Scientist: How does a small helical binder grip a surface where greasy side chains, which favor burial, sit beside polar ones that need water or a partner? The target is a PTS EIIA type-4 domain-containing protein from Holdemania.

Target: MITKLSIMALKRTNGKRNNVKYLIASHGEYAAGLASAVRRLAGENPDVTALCAYTDEVPLETHMQKIMAGHEAETWIIMTDLLGGSVNQYMMRSLLKPNCHLLTGVNLELILNVLKLEETDDLAADLQRCVSEAQNRICYVNSIIQKKGSES

Starting binder: NLTSADEPLIIVGRTLYDMLEETKNPEEKEKLKELLRGIAEKFEKAGSKSEEFQEMLRKIKRVI

Backbone model:
Amino acid sequence: MITKLSIMALKRTNGKRNNVKYLIASHGEYAAGLASAVRRLAGENPDVTALCAYTDEVPLETHMQKIMAGHEAETWIIMTDLLGGSVNQYMMRSLLKPNCHLLTGVNLELILNVLKLEETDDLAADLQRCVSEAQNRICYVNSIIQKKGSES
Amino acid sequence: NLTSADEPLIIVGRTLYDMLEETKNPEEKEKLKELLRGIAEKFEKAGSKSEEFQEMLRKIKRVI
């Protein structure tokens, strides 16, 4: 006999129910710009929500409540602009939920790495790798092409 | 003073500490203490001698 719980488990094992949600949150329009770039580069329409704080009179809490309504149990990957900035500080309350993951210092490389992730057993380890790889792609290109022996 | 590696620990630790002081929800308090215990372990492993680092670690230890 298949119960309601068994039916939900079957749907998950078939991979049809991807419930990972993506939020980019920023001071000003940075998040919207990143989301726009992602749409052009990915060739898909990923479900990425942009929260552009301080662009209207609506409190950040109200924006967040609307974004998460009906999706509180899903896995959330939240990406903020500045470590220790007010947006990042607000989002640290998401750490109270085991289904929420918080990244900061977001750029386009980081978002693209995160969106390419496949379902895995260790999302935290995968996100750490996404961060490291994105950091490695922030570079002073002139230094990369300089030869060691050209010190004169 | 602080190294660049110390700054994220202090920033996250201070934010969680401030959240613990502000919340009145007992369930949130317990979860925040658990997070702060984890942060305190990372502070101890980093082993920075900077006064700001050690002061933050002392504050965290008093509340966990």

Colleague: The site comprises the target's helical Gln89, Met92, Arg93, Leu95 and Leu96, plus loop residues Leu83 and Gly84. The binder meets it with its first two helices. Every structure and binding effect here is computed, not measured.

Scientist: Is the candidate with binder mutations Asn25 to Ser and Glu55 to Asp stronger, weaker or unchanged?

Colleague: Essentially unchanged, as predicted. Neither position, in a loop and the third helix respectively, holds a steady target contact before or after. The start remains the running best.

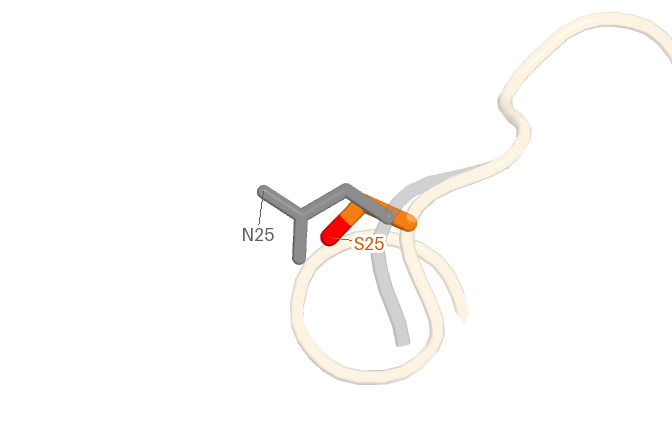
Asn25 to Ser, with old side chain gray and new orange; target residues, blue in close-ups, are too distant to appear. Throughout, dashed lines are the polar contacts of just the one model drawn; the description keeps to bonds found in a majority of the models.

Scientist: Do Leu16 to Arg and Leu35 to Phe gain affinity?

Colleague: No, predicted affinity falls. On the first helix, Arg16 hydrogen-bonds to the target's Met92 backbone, but on the second, Phe35 loses leucine's packing against target Leu95. That loss may outweigh the added polar contacts.

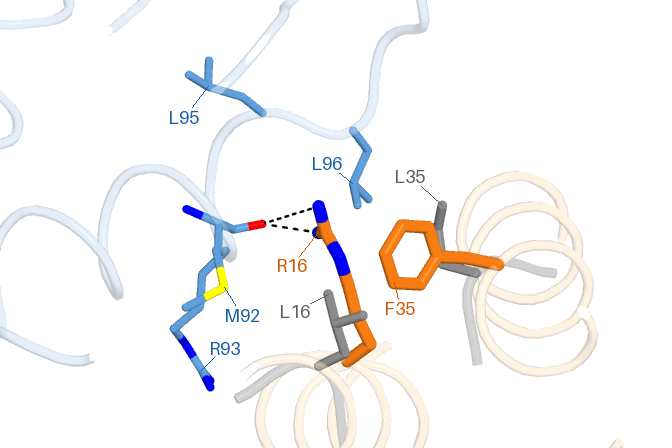
Leu16 to Arg and Leu35 to Phe, with target Met92, Arg93, Leu95 and Leu96.

Scientist: Does Val12 to Thr improve binding?

Colleague: No, it's predicted to be roughly neutral. Valine rests against the target's Met92, which threonine only grazes. Binder Leu16 now packs there, perhaps compensating.

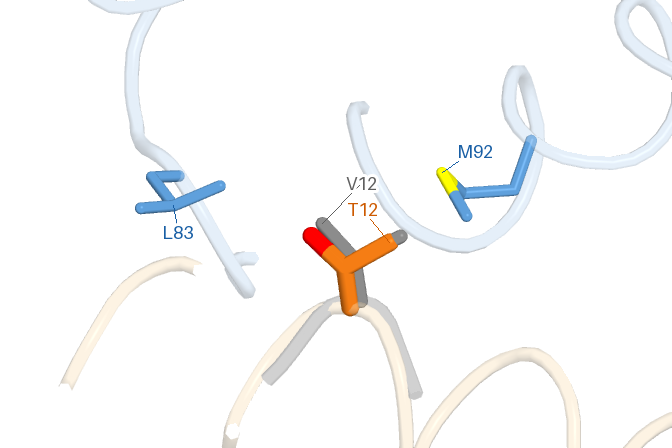
Val12 to Thr, with target Leu83 and Met92.

Scientist: Where does Met19 to Val fall: stronger, weaker or unchanged?

Colleague: Stronger in the predictions, so it becomes the running best. Methionine lies against target Met92 and Arg93, while valine only brushes them. Binder Pro8 and Val12 lose packing, but Leu16 settles on Met92, and Glu22 and Thr23 hydrogen-bond to target Gln89 and Arg93, respectively. The shorter side chain may let the first helix seat differently.

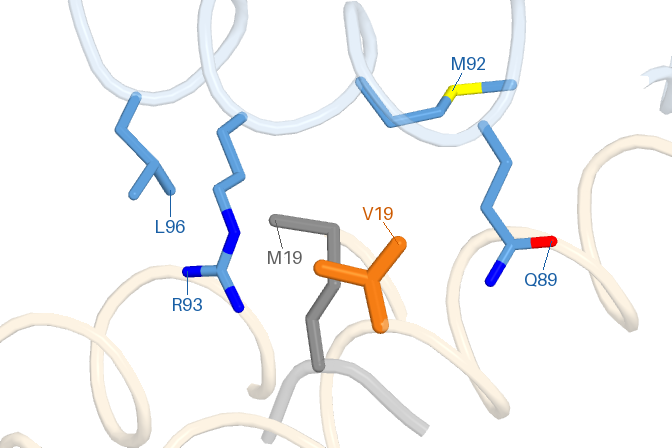
Met19 to Val, with target Gln89, Met92, Arg93 and Leu96.

Scientist: Is Glu22 to Tyr an affinity gain?

Colleague: No, modelled affinity drops. Tyrosine keeps the hydrogen bond to target Gln89 and adds packing, so the contacts don't explain the loss.

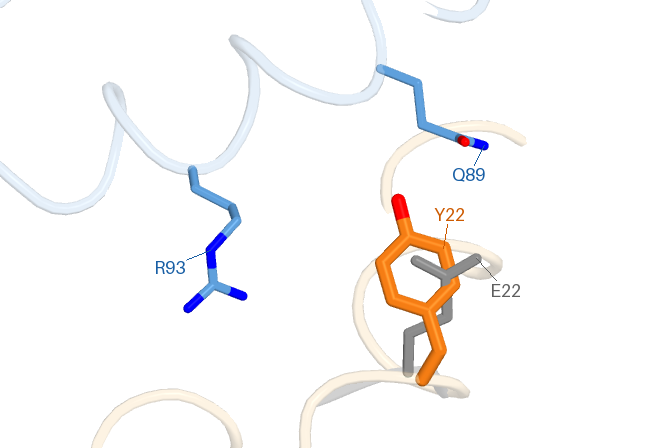
Glu22 to Tyr, with target Gln89 and Arg93.

Scientist: Does Leu16 to Ala help binding?

Colleague: No, the computed effect is about neutral. Alanine retains only a light touch on target Met92, suggesting that leucine's bulk is dispensable here.

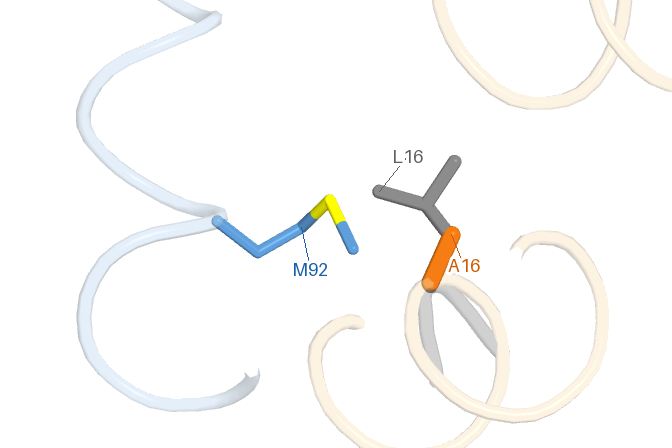
Leu16 to Ala, with target Met92.

Scientist: How would you sort Glu22 to Gln?

Colleague: Under no predicted change. The amide keeps the hydrogen bond to target Gln89, so the negative charge seems optional. The Val19 design remains the running best.

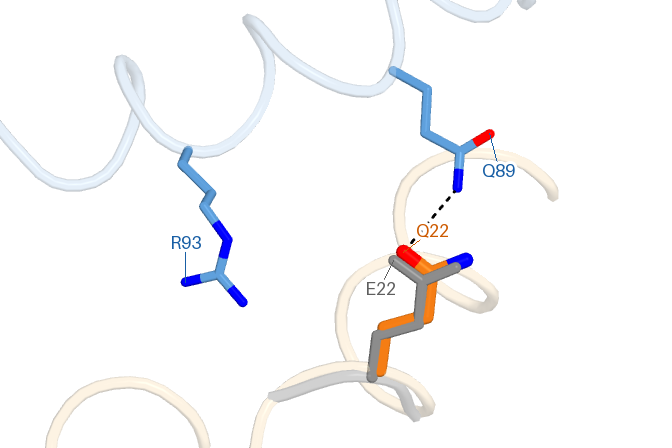
Glu22 to Gln, with target Gln89 and Arg93.

Scientist: Do Glu28 to Tyr and Leu32 to Arg, on the second helix, raise affinity?

Colleague: No, they're expected to reduce it. Tyr28 still packs on target Leu96 but lacks glutamate's salt bridge to Arg93. Arg32 scarcely reaches Leu96, where leucine sat snugly, and binder Glu22 and Thr23 lose their hydrogen bonds. A charge probably suits that greasy spot poorly, though either mutation could be responsible.

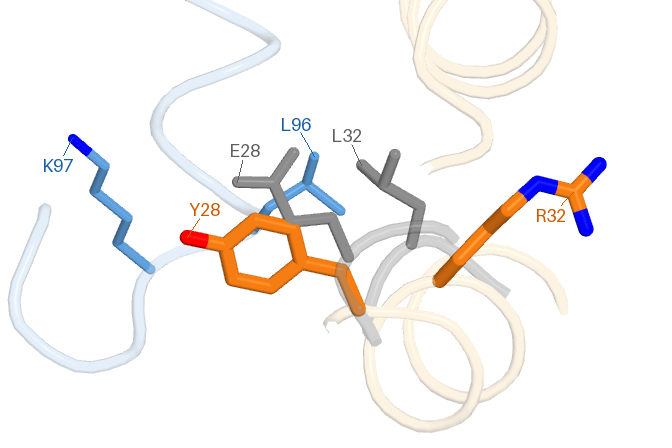
Glu28 to Tyr and Leu32 to Arg, with target Leu96 and Lys97, the old binder laid onto the new pose.

Scientist: Is binding better with Glu28 to Asp and Leu35 to Glu?

Colleague: No, it's predicted to be worse. The shorter Asp28 loses the bridge to target Arg93, though binder Glu22 forms one. Glu35 gives up leucine's light contact with target Leu95 and Leu96, plausibly because a carboxylate prefers water.

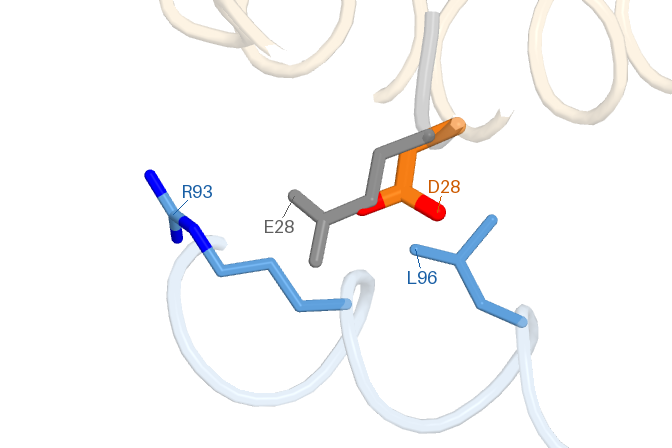
Glu28 to Asp, with target Arg93 and Leu96.

Scientist: Stronger, weaker or unchanged for Glu28 to Pro with Lys31 to Gln?

Colleague: About unchanged in the model. Pro28 loses the salt bridge and most contact with target Leu96, which position 31 skims either way. Binder Glu22 again pairs with target Arg93, so Glu28 looks replaceable.

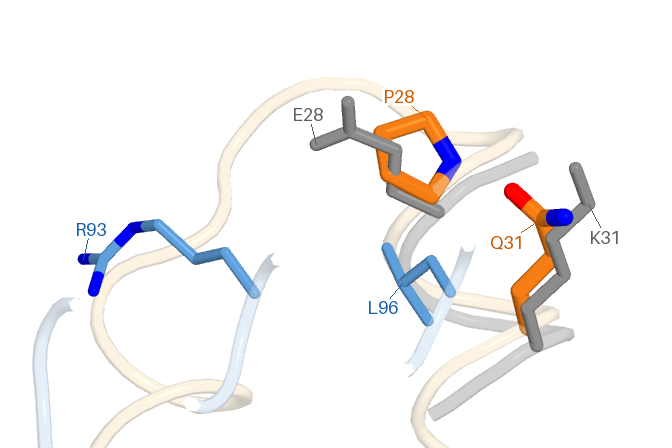
Glu28 to Pro and Lys31 to Gln, with target Arg93 and Leu96.

Scientist: Do Glu22 to Val, Glu28 to Arg and Leu35 to Gln add affinity?

Colleague: No, predicted affinity falls sharply, and no reliable pose emerges, so the new contacts are unknown. Both acids that can pair with target Arg93 are gone, a positive charge arrives nearby, and position 35 turns polar. Any of these could contribute.

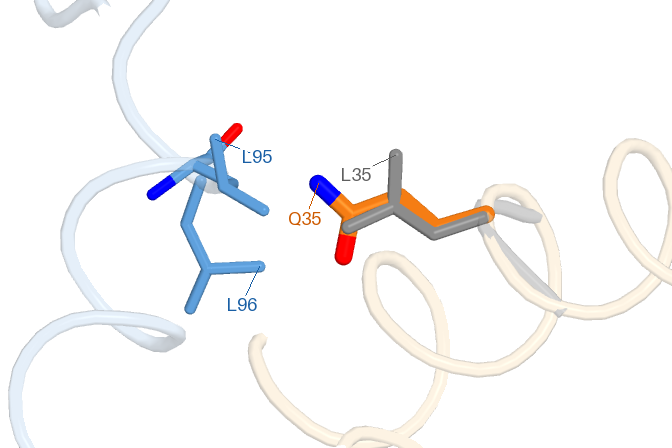
Leu35 to Gln, with target Leu95 and Leu96, the variant laid onto the earlier design's pose.

Scientist: Do Lys31 to Arg and Leu32 to Met improve binding?

Colleague: No, the prediction is roughly neutral. Arg31 packs on target Leu96 and hydrogen-bonds to its backbone, while Met32 preserves leucine's packing. Binder Glu28 loses its hold on Leu96, possibly offsetting that. The Val19 design still stands.

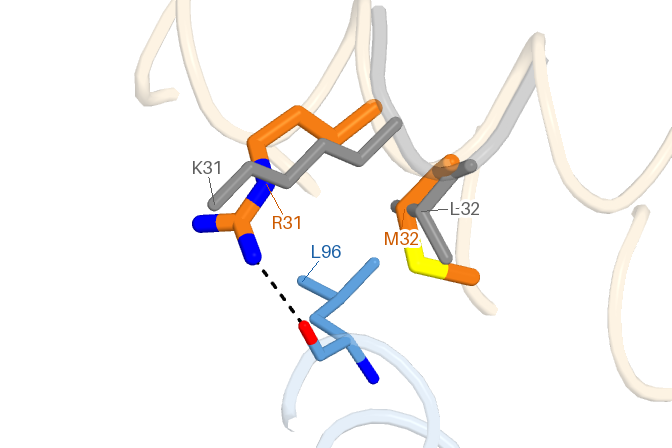
Lys31 to Arg and Leu32 to Met, with target Leu96.

Scientist: Which bin takes Leu32 to Phe with Leu35 to Met?

Colleague: Stronger predicted binder, and both carry into the running best. Phe32 keeps the packing on target Leu96, and Met35 lies against Leu95, which leucine had only grazed. Binder Glu22 takes over the Arg93 salt bridge from Glu28. A broad ring and a flexible chain may cover the target's two leucines better.

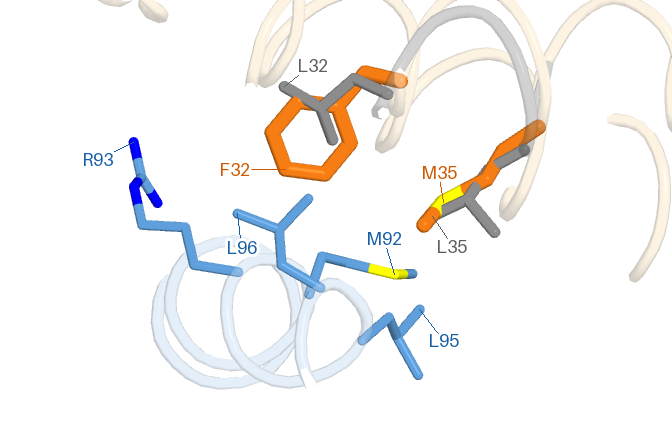
Leu32 to Phe and Leu35 to Met, with target Met92, Arg93, Leu95 and Leu96.

Scientist: Is there an affinity gain from Ser4 to Ala with Phe32 back to Leu?

Colleague: No, computed affinity declines. Leu32 still packs on target Leu96. Loop position 4 has no lasting target contact either way, so losing the larger ring is the likelier cause.

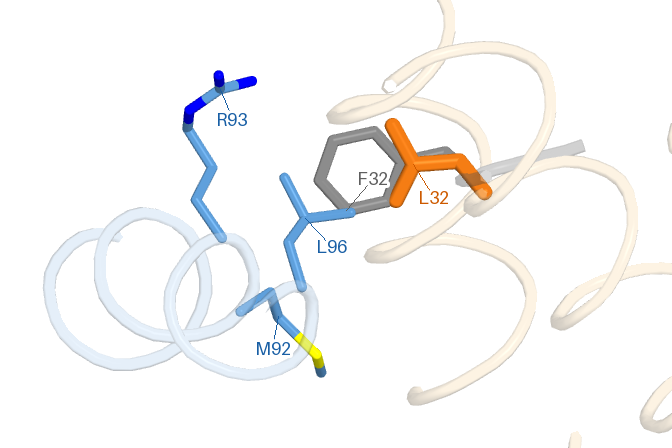
Phe32 to Leu, with target Met92, Arg93 and Leu96.

Scientist: Do Ile11 to Leu and Phe32 to Ala help?

Colleague: No, predicted binding is far worse. Leu11 keeps the contact with target Leu83 and adds Gly84, but Ala32 hardly reaches Leu96, and binder Glu22 loses its hydrogen bond to Gln89. I suspect the missing bulk at 32, although that mutation isn't isolated.

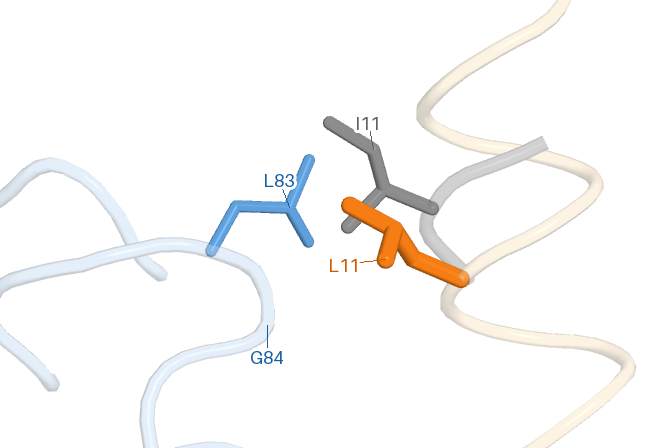
Ile11 to Leu, with target Leu83 and Gly84.

Scientist: Stronger, weaker or unchanged with Thr15 to Asp, Leu16 to Met and Glu34 to Ala?

Colleague: Stronger by prediction, making this the running best. Asp15 retains threonine's packing on target Gln89 and Met92 and hydrogen-bonds to Gln89, as Glu22 stops doing so. Carboxylates are good acceptors for an amide's hydrogens. Met16 stays on Met92, and position 34 has no steady contact before or after. The credit can't be divided among them.

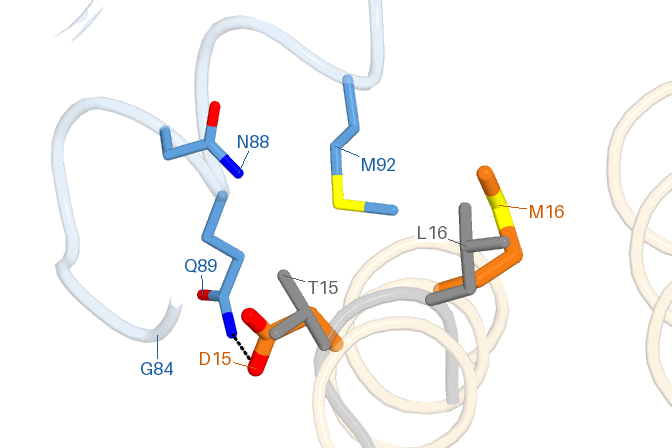
Thr15 to Asp and Leu16 to Met, with target Gly84, Asn88, Gln89 and Met92.

Scientist: Which design is best overall?

Colleague: That one, carrying Asp15, Met16, Val19, Phe32, Ala34 and Met35. It's predicted to bind far better than the start, with a confidently modelled interface.

Final binder: NLTSADEPLIIVGRDMYDVLEETKNPEEKEKFKAMLRGIAEKFEKAGSKSEEFQEMLRKIKRVI

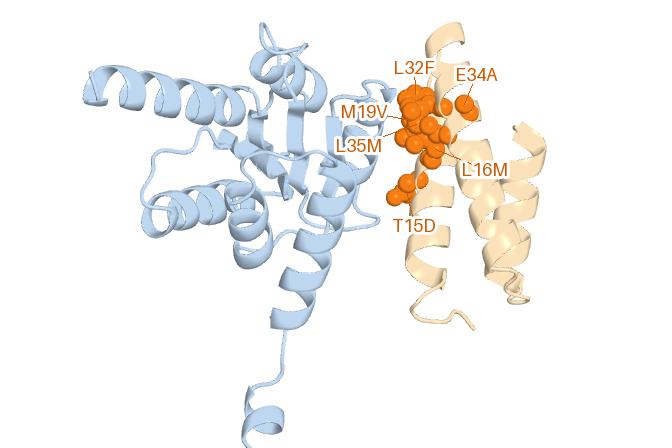
The final complex, target pale blue and binder pale orange, with side chains that differ from the start as orange spheres.

Scientist: So what does this target want?

Colleague: The predictions favor hydrophobic cover for its Leu95 and Leu96, from a large ring at binder position 32 and flexible methionine at 35. Binder Glu28 and Lys31 flank that patch but tolerate some substitutions.

On the first helix, they favor compact valine over methionine at 19, the only gain traced to a single mutation. Asp15 offers an acceptor to target Gln89, and Glu22 an acid to Arg93. Binder Pro8 and Ile11 cover target Leu83, while Met16 covers Met92.

They disfavor tyrosine at 22. Judging from combined mutations, they also disfavor a small or charged residue at 32, a polar residue or phenylalanine at 35, and removing both acids near the target's Arg93.